Fitting a helical minibinder to the sheet of a DUF503 protein

A β-sheet presents a binder with a mixed chemical problem. Its face offers nonpolar side chains to cover, its edge offers backbone groups that need hydrogen-bond partners, and the surrounding charges are costly to bury. The site here, on a DUF503 domain-containing protein from Spirochaetota, had all three features. The structures and binding effects described below were all computed, and none was measured.

The target sequence was: MFIIIGYVKFFIEEASSLKDRRNIVKSVLRSLKNRFNISLVEWEDGEDFHYGKIGISAICNGRSSVNSLKEKIINFIDSYYPGRICDYSFQIEDIGDFDR

The starting binder, a 63-residue minibinder, was: SGELRIEELSLEDARAFQRLVLVLKKDYAAYVEQVGATGESERVQRAIDGILERIARLIAAYS

The binder's N-terminal loop ran beside the target's strand from Tyr88 to Gln91. Its first helix crossed the sheet near target Ile5, Val41, Ser57 and the loop residue Trp43, and its second reached target Ile95 and Phe98. A script chose the mutations, always in the binder, and applied each set to the running best.

Given Leu4Phe, Ala16Leu and Leu20His, the first variant was expected to bind far more weakly than the starting design. Binder Leu20, in the first helix, had rested on a largely nonpolar patch that included target Ile5, Val41 and Gly55. Histidine found hydrogen bonds to target Ser57 and the Ile56 backbone, but these may not have repaid the burial of a polar ring. Leu16 still touched target Trp43, while Phe4 lost the loop's backbone bonds to target Ser89 and Phe90.

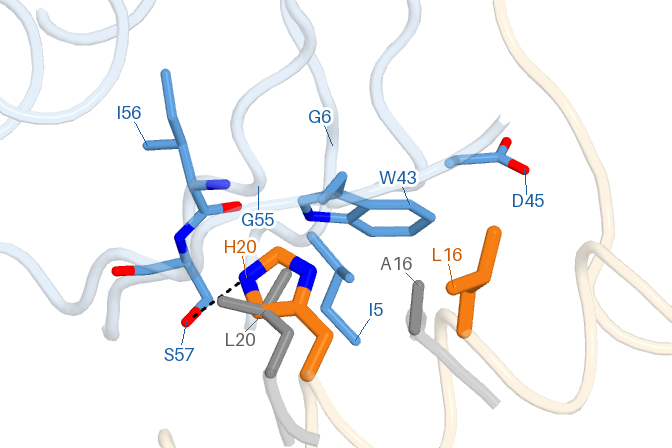
Leu20His and Ala16Leu near target Ile5, Trp43 and Ser57, with old side chains gray, new ones orange and target residues blue. These views use one predicted model apiece and draw its polar contacts as dashes; the text follows the consensus of the predictions, so the two can differ.

For Glu3Val, Arg19Tyr and Leu24Ile, the prediction was that binding went sharply down. Position 3 stayed peripheral. In the first helix, Tyr19 leaned on target Val41 but lacked the arginine's hydrogen bond to the target's Glu42 backbone. Ile24 kept target Ser57 and Ile59 while exchanging Ser39 for Ala58. The lost bond and the branching of isoleucine close to the helix backbone were both plausible costs.

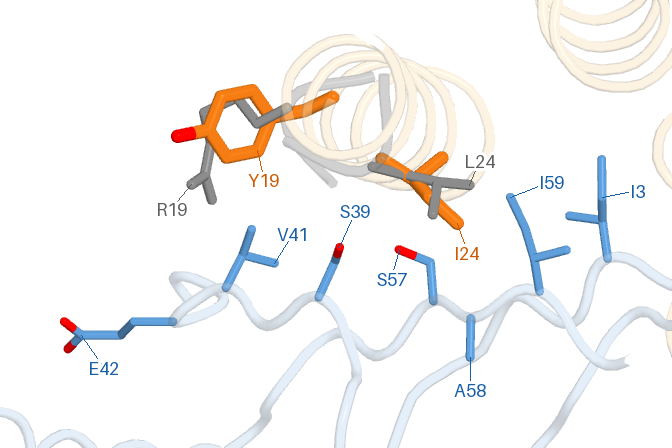
Leu24Ile and Arg19Tyr with target Ser39, Val41, Glu42, Ser57 and Ile59.

If tested, the variant with Glu12Lys and Val23Gln should come out ahead, and it became the running best. The contacts hardly explained the gain, since Gln23 kept target Val41 and let go of Ser39. Position 12 only grazed the target's loop, but that loop carried Glu44 and Asp45, so replacing a negative charge with a positive one may have helped.

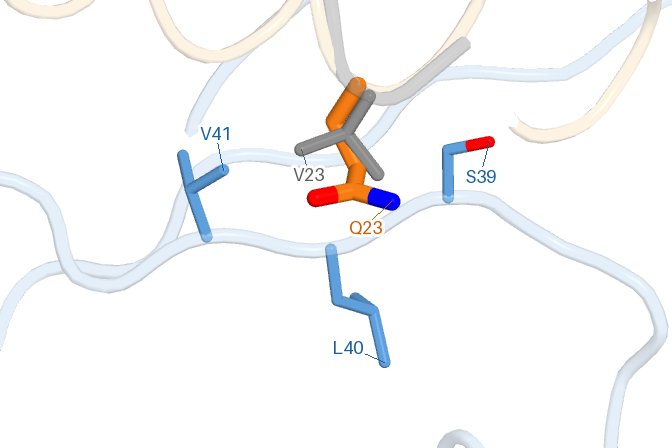
Val23Gln beside target Ser39, Leu40 and Val41.

The predicted effect of Glu3Gln, Leu24Tyr and Val44Thr on affinity was severely detrimental. The variant could not be placed reliably on the target, so its contacts were unknown. Previously, binder Glu3 had made a backbone bond to target Ser89, and Leu24 and Val44, one from each helix, had shared target Ile59. A bulky phenol and a polar threonine may have spoiled that shared packing.

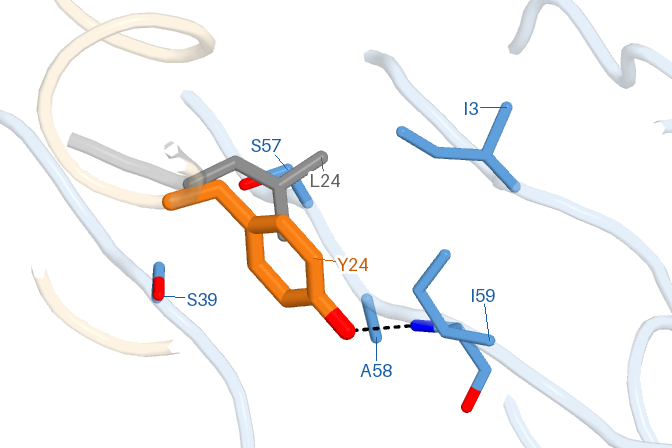
The site of Leu24Tyr, with target Ser39, Ser57 and Ile59.

With Asp13Tyr, Leu24Thr and Arg43Phe, the design was expected to fall short of the running best. Tyr13 gained target Tyr7, but lost the aspartate's hydrogen bond to target Trp43, and the salt bridge to target Lys53 became a hydrogen bond. Thr24 bonded to target Ser57 at the expense of leucine's packing. Phe43, in the second helix, spread over target Ile95 through Phe98, apparently without making up the difference.

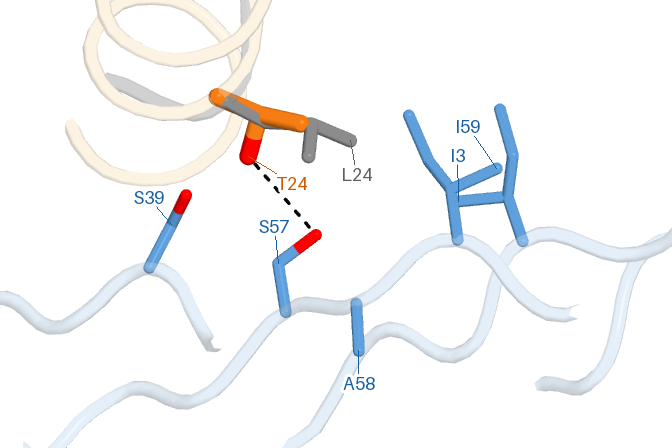
Leu24Thr facing target Ser39, Ser57 and Ile59.

The computed call for Glu8Asn, Ala16Asn and Gly50Lys was that binding went up, and all three were carried forward. Ala16, in the first helix, had simply touched target Trp43. Asparagine kept that contact, reached target Glu44 and hydrogen-bonded to its backbone, a natural job for a small amide beside a loop. Lys50 only brushed target Phe98, though replacing glycine may have steadied the second helix. Asn8 stayed clear of the target, and no single mutation could be credited.

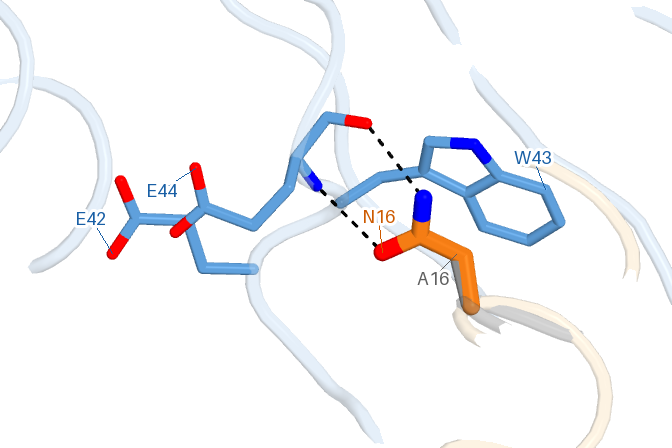
Ala16Asn beside target Glu42, Trp43 and Glu44.

In a test, Phe17Val, Gln18Arg and Val44Ile should come out about level with the running best, which was retained. Val17 still reached target Ile5 and Trp43 without an aromatic ring, and position 18 remained off the interface. Ile44 added target Met1 to its contacts with Ile59 and Ile95, with no evident net benefit.

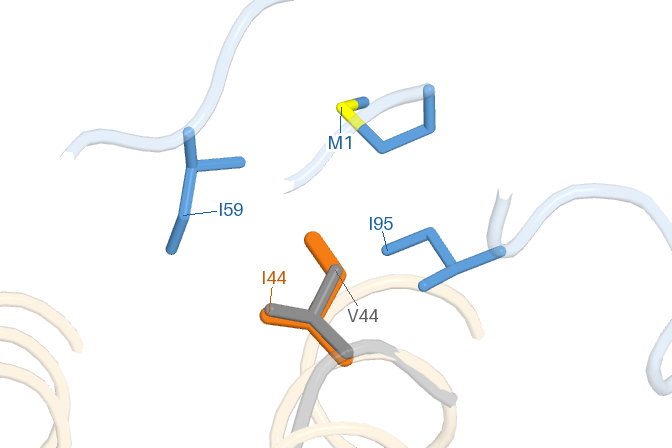
Val44Ile among target Met1, Ile59 and Ile95.

The modelled effect of Leu4Tyr, Gln23Asn and Tyr28Pro on affinity was strongly detrimental. The binder shifted on the target. Leu4 had contacted target Ile5, Gln91 and Glu93 and paired with the Ile92 backbone, whereas tyrosine kept only Gln91. The shorter Asn23 scarcely reached target Val41, and Pro28 gave up target Ile59. Proline, lacking a backbone NH, may also have distorted the first helix.

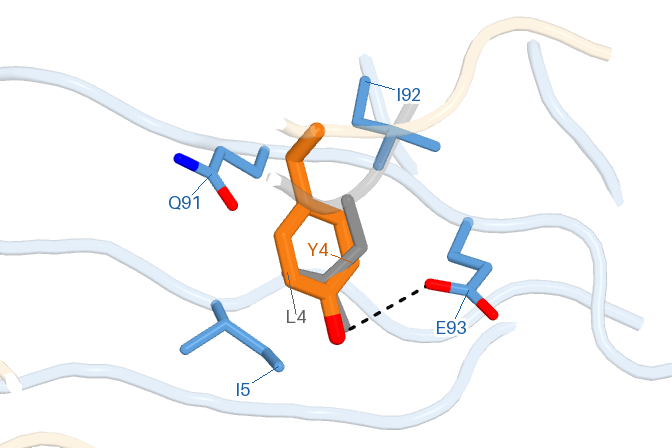
Leu4Tyr near target Ile5, Gln91, Ile92 and Glu93.

Given Phe17Val and Ala61Glu, the variant was expected to roughly equal the running best, and it was set aside. This time Val17 touched target Trp43 but not Ile5, while Glu61 lay away from the target. The phenylalanine ring again looked dispensable.

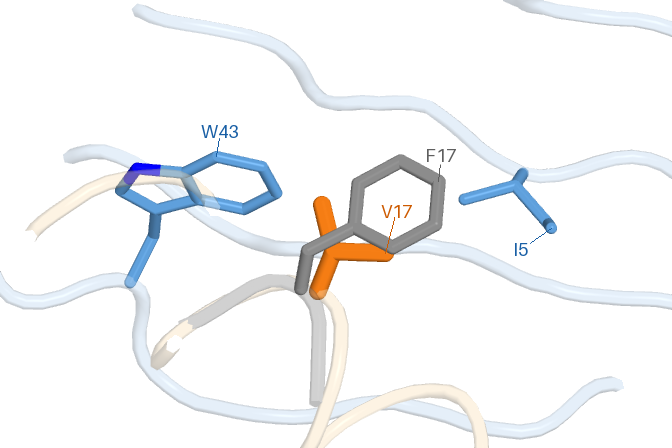
Phe17Val with target Ile5 and Trp43.

For Asp13Leu, Arg43Thr and Arg54Asp, predicted binding was down. Leu13 removed a negative charge near target Asp45, but could not hydrogen-bond to target Trp43. In the second helix, Thr43 lost the arginine's contact with target Phe98, and Asp54 no longer approached target Glu93. Removing two positive charges near the target's acidic tail may have added to the cost.

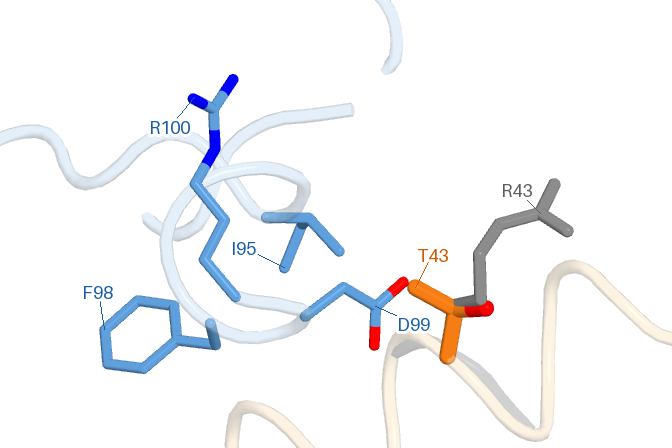
Arg43Thr near target Ile95, Phe98 and Asp99.

If tested, Asn16Leu and Ala47Leu should finish far behind the running best. Leu16 kept target Trp43 but lost Glu44 and its backbone bond, and binder Asp13 lost its bond to Trp43 too. Leu47, in the second helix, added target Asp99 to the alanine's contacts with Ile95 and Phe98. Extra nonpolar bulk seemed a poor exchange for those hydrogen bonds, and might itself have caused crowding.

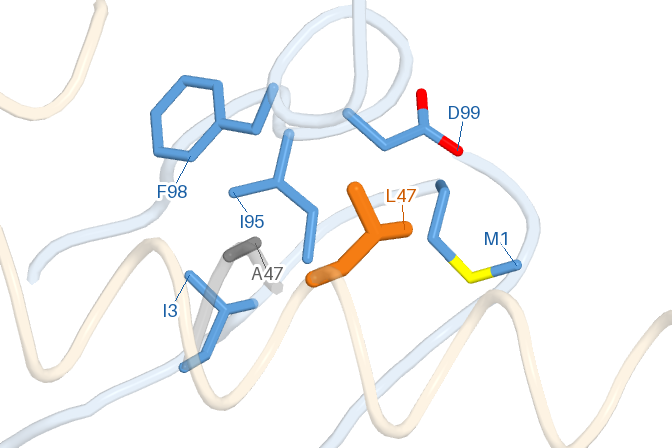
Ala47Leu against target Ile95, Phe98 and Asp99.

Little or no effect on affinity was expected from Arg15Lys, Leu22Gln and Val44Ile, and the running best stood. Positions 15 and 22 made no lasting contact with the target, before or after. Ile44 again picked up target Met1, which suggested room for another methylene but little reward for it.

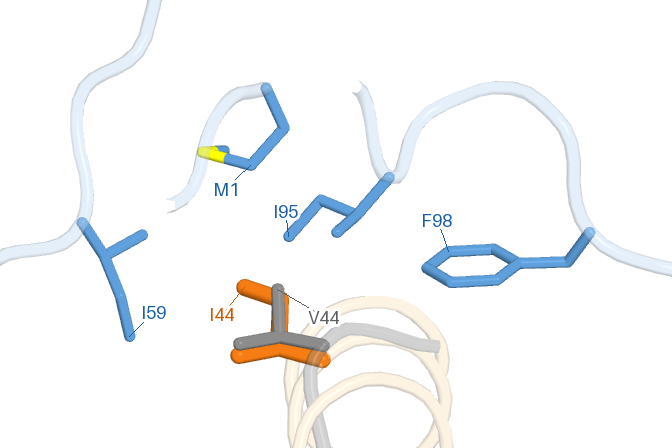
Val44Ile with target Met1, Ile59, Ile95 and Phe98.

With Ala14Leu, Phe17Val and Glu33Lys, the variant was expected to surpass the running best, and it took over that role. Val17 kept target Trp43 and released Ile5, while neither Leu14 nor Lys33 engaged the target. Farther away, binder Gly2 gained backbone bonds to target Tyr88 and Phe90. Because Phe17Val had twice appeared in neutral variants, an indirect contribution from the other two mutations was plausible, but the contacts did not show how it would arise.

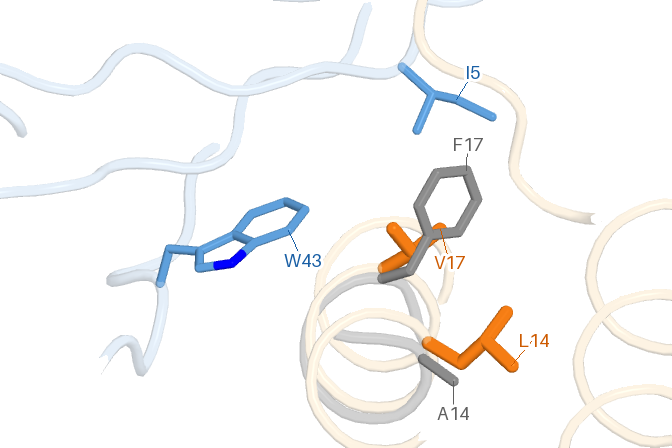
Phe17Val and Ala14Leu with target Ile5 and Trp43.

The prediction for Gly2Leu, Arg19Met and Leu20Phe was a steep drop in binding. Leu2 lost glycine's backbone pairing with target Tyr88 and Phe90, and Met19 could not replace the arginine's bond to the target's Glu42 backbone. Phe20 gained target Ile5 and Trp43 but stopped packing against Leu40 and Ile56. Like histidine, it may have been the wrong shape for a patch that suited leucine.

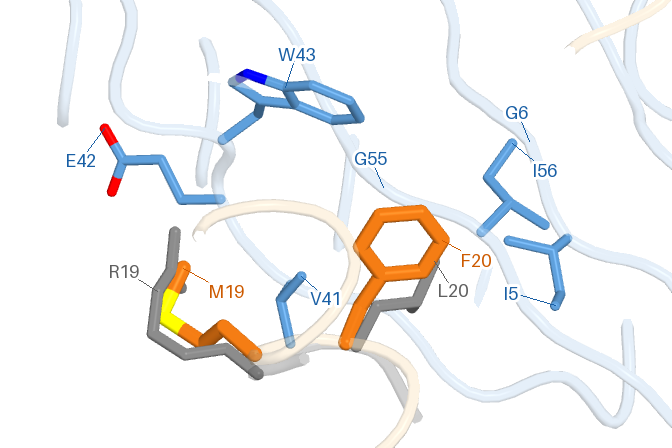
Leu20Phe and Arg19Met near target Ile5, Val41, Glu42, Trp43 and Gly55.

Put to a test, Ile6Leu, Asn16Asp and Ala47Glu should trail the running best. Leu6 kept the loop's backbone bond to target Gln91 but lost the packing there. Asp16 retained its bond to the target's Glu44 backbone and added one to Trp43, yet placed a negative charge beside Glu44. Glu47 lost target Phe98, as did binder Lys50 and Ile51. Charge repulsion and looser packing could both have contributed.

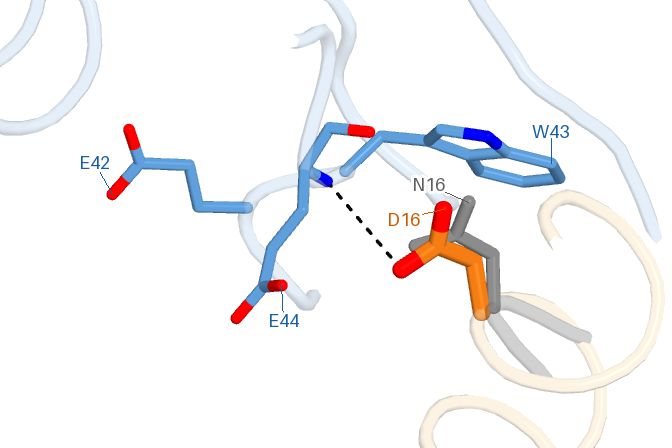
Asn16Asp beside target Glu42, Trp43 and Glu44.

The computed effect of Ser1Ile, Ile6Tyr and Lys12His on affinity was detrimental. Ile1 still touched target Tyr88. Tyr6 reached target Ile5 and Glu93 but lost the backbone bond to Gln91, and binder Gly2 lost its bond to target Tyr88. His12 bonded to the target's Glu44 backbone, though without lysine's dependable positive charge. The new contacts perhaps mattered less than the altered strand pairing.

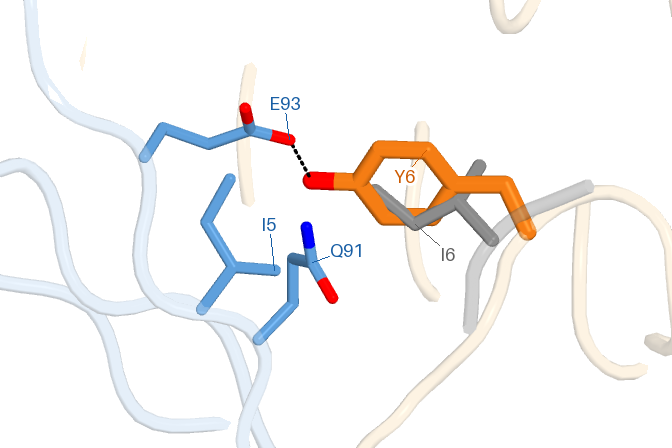
Ile6Tyr near target Ile5, Gln91 and Glu93.

Given Gly39Asp, Val44Ile and Tyr62Lys, the design was expected to about match the running best, so none was kept. Positions 39 and 62 in the second helix stayed off the interface. Ile44 touched target Ile95 as well as Ile59, once more adding contact without an apparent advantage.

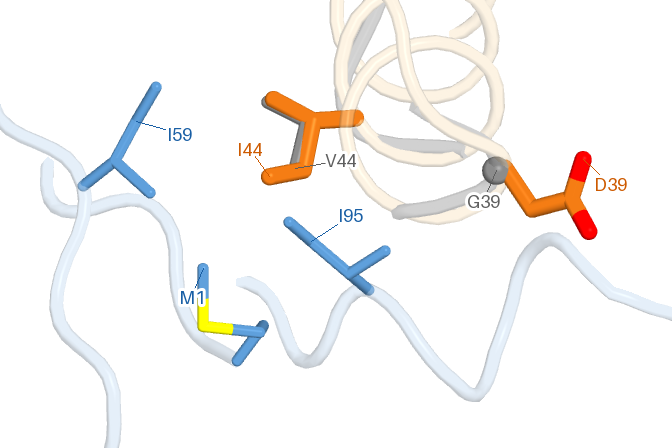
Val44Ile and Gly39Asp with target Met1, Ile59 and Ile95.

For Arg5Asn and Asp13Trp, predicted binding was far down. Trp13 lay against target Tyr7 and Trp43 but, like tyrosine and leucine there, lacked the aspartate's hydrogen bond to Trp43. Asn5 gained a backbone bond to target Gln91, while binder Gly2 lost both its backbone partners. Either the loop rearrangement or the missing bond at position 13 could have been responsible.

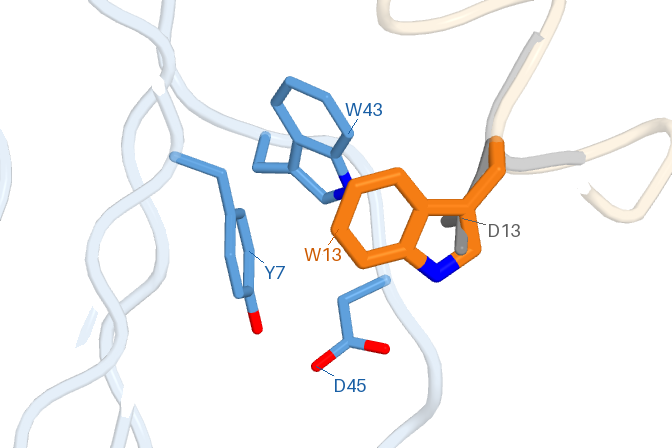
Asp13Trp among target Tyr7, Trp43 and Asp45.

If tested, Val21Glu, Glu40Ile and Val44Ile should come out roughly even with the running best, which stayed in place. Glu21, in the first helix, kept target Ile5 and added a hydrogen bond to Ser57. Ile40 exchanged target Met1 for Phe98, and Ile44 reached both. Meanwhile binder Ala47 and Lys50 lost target Phe98, and Arg43 lost a salt bridge to target Asp99, so gains and losses may have cancelled.

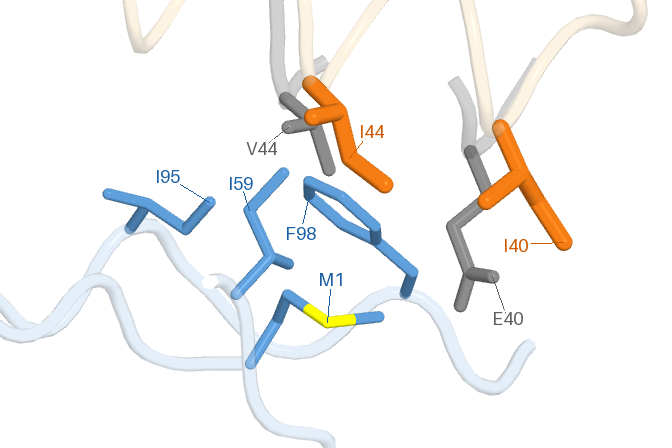
Val44Ile and Glu40Ile with target Met1, Ile59, Ile95 and Phe98.

The best design overall came from round thirteen and carried Glu8Asn, Glu12Lys, Ala14Leu, Ala16Asn, Phe17Val, Val23Gln, Glu33Lys and Gly50Lys. It was predicted to bind far better than the starting design, with a confidently modelled interface.

Its sequence was: SGELRIENLSLKDLRNVQRLVLQLKKDYAAYVKQVGATGESERVQRAIDKILERIARLIAAYS

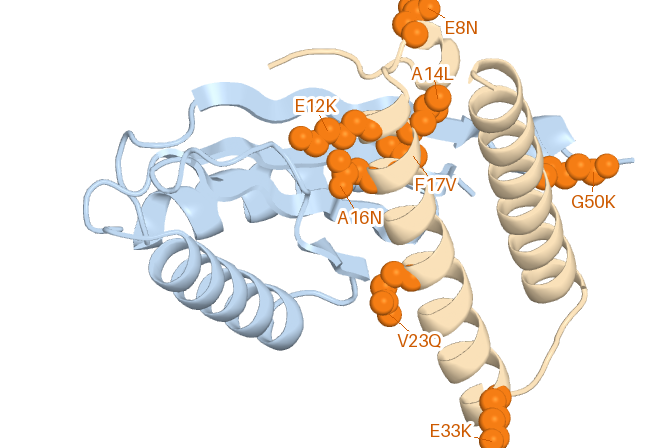
The final complex, with the target pale blue, the binder pale orange and side chains that differ from the start as orange spheres.

Since the mutations always came in groups, the preferences at single positions remained inferences. On the sheet's face, the predictions favored leucine at binder positions 20 and 24, covering target Val41, Gly55, Ser57 and Ile59, with Tyr28 alongside. Every variant that replaced either leucine fared worse. Along the sheet's edge, they favored Gly2, Leu4 and Ile6, with backbone bonds to target Tyr88, Phe90 and Gln91, and disfavored bulkier residues there.

Around target Trp43, the predictions favored specific polar partners: binder Asp13 for the tryptophan, Asn16 for the Glu44 backbone and Arg19 for the Glu42 backbone, with Lys12 near the acidic loop. Valine sufficed at position 17. In the second helix, they favored valine or isoleucine at 44, a small Ala47 and nonpolar Ile51 against target Ile95 and Phe98 respectively, and Arg43 and Arg54 for target Asp99 and Glu93. The changes to avoid were rings in the leucine sites, new acids beside the target's acids, and hydrophobic bulk gained at the price of a hydrogen bond.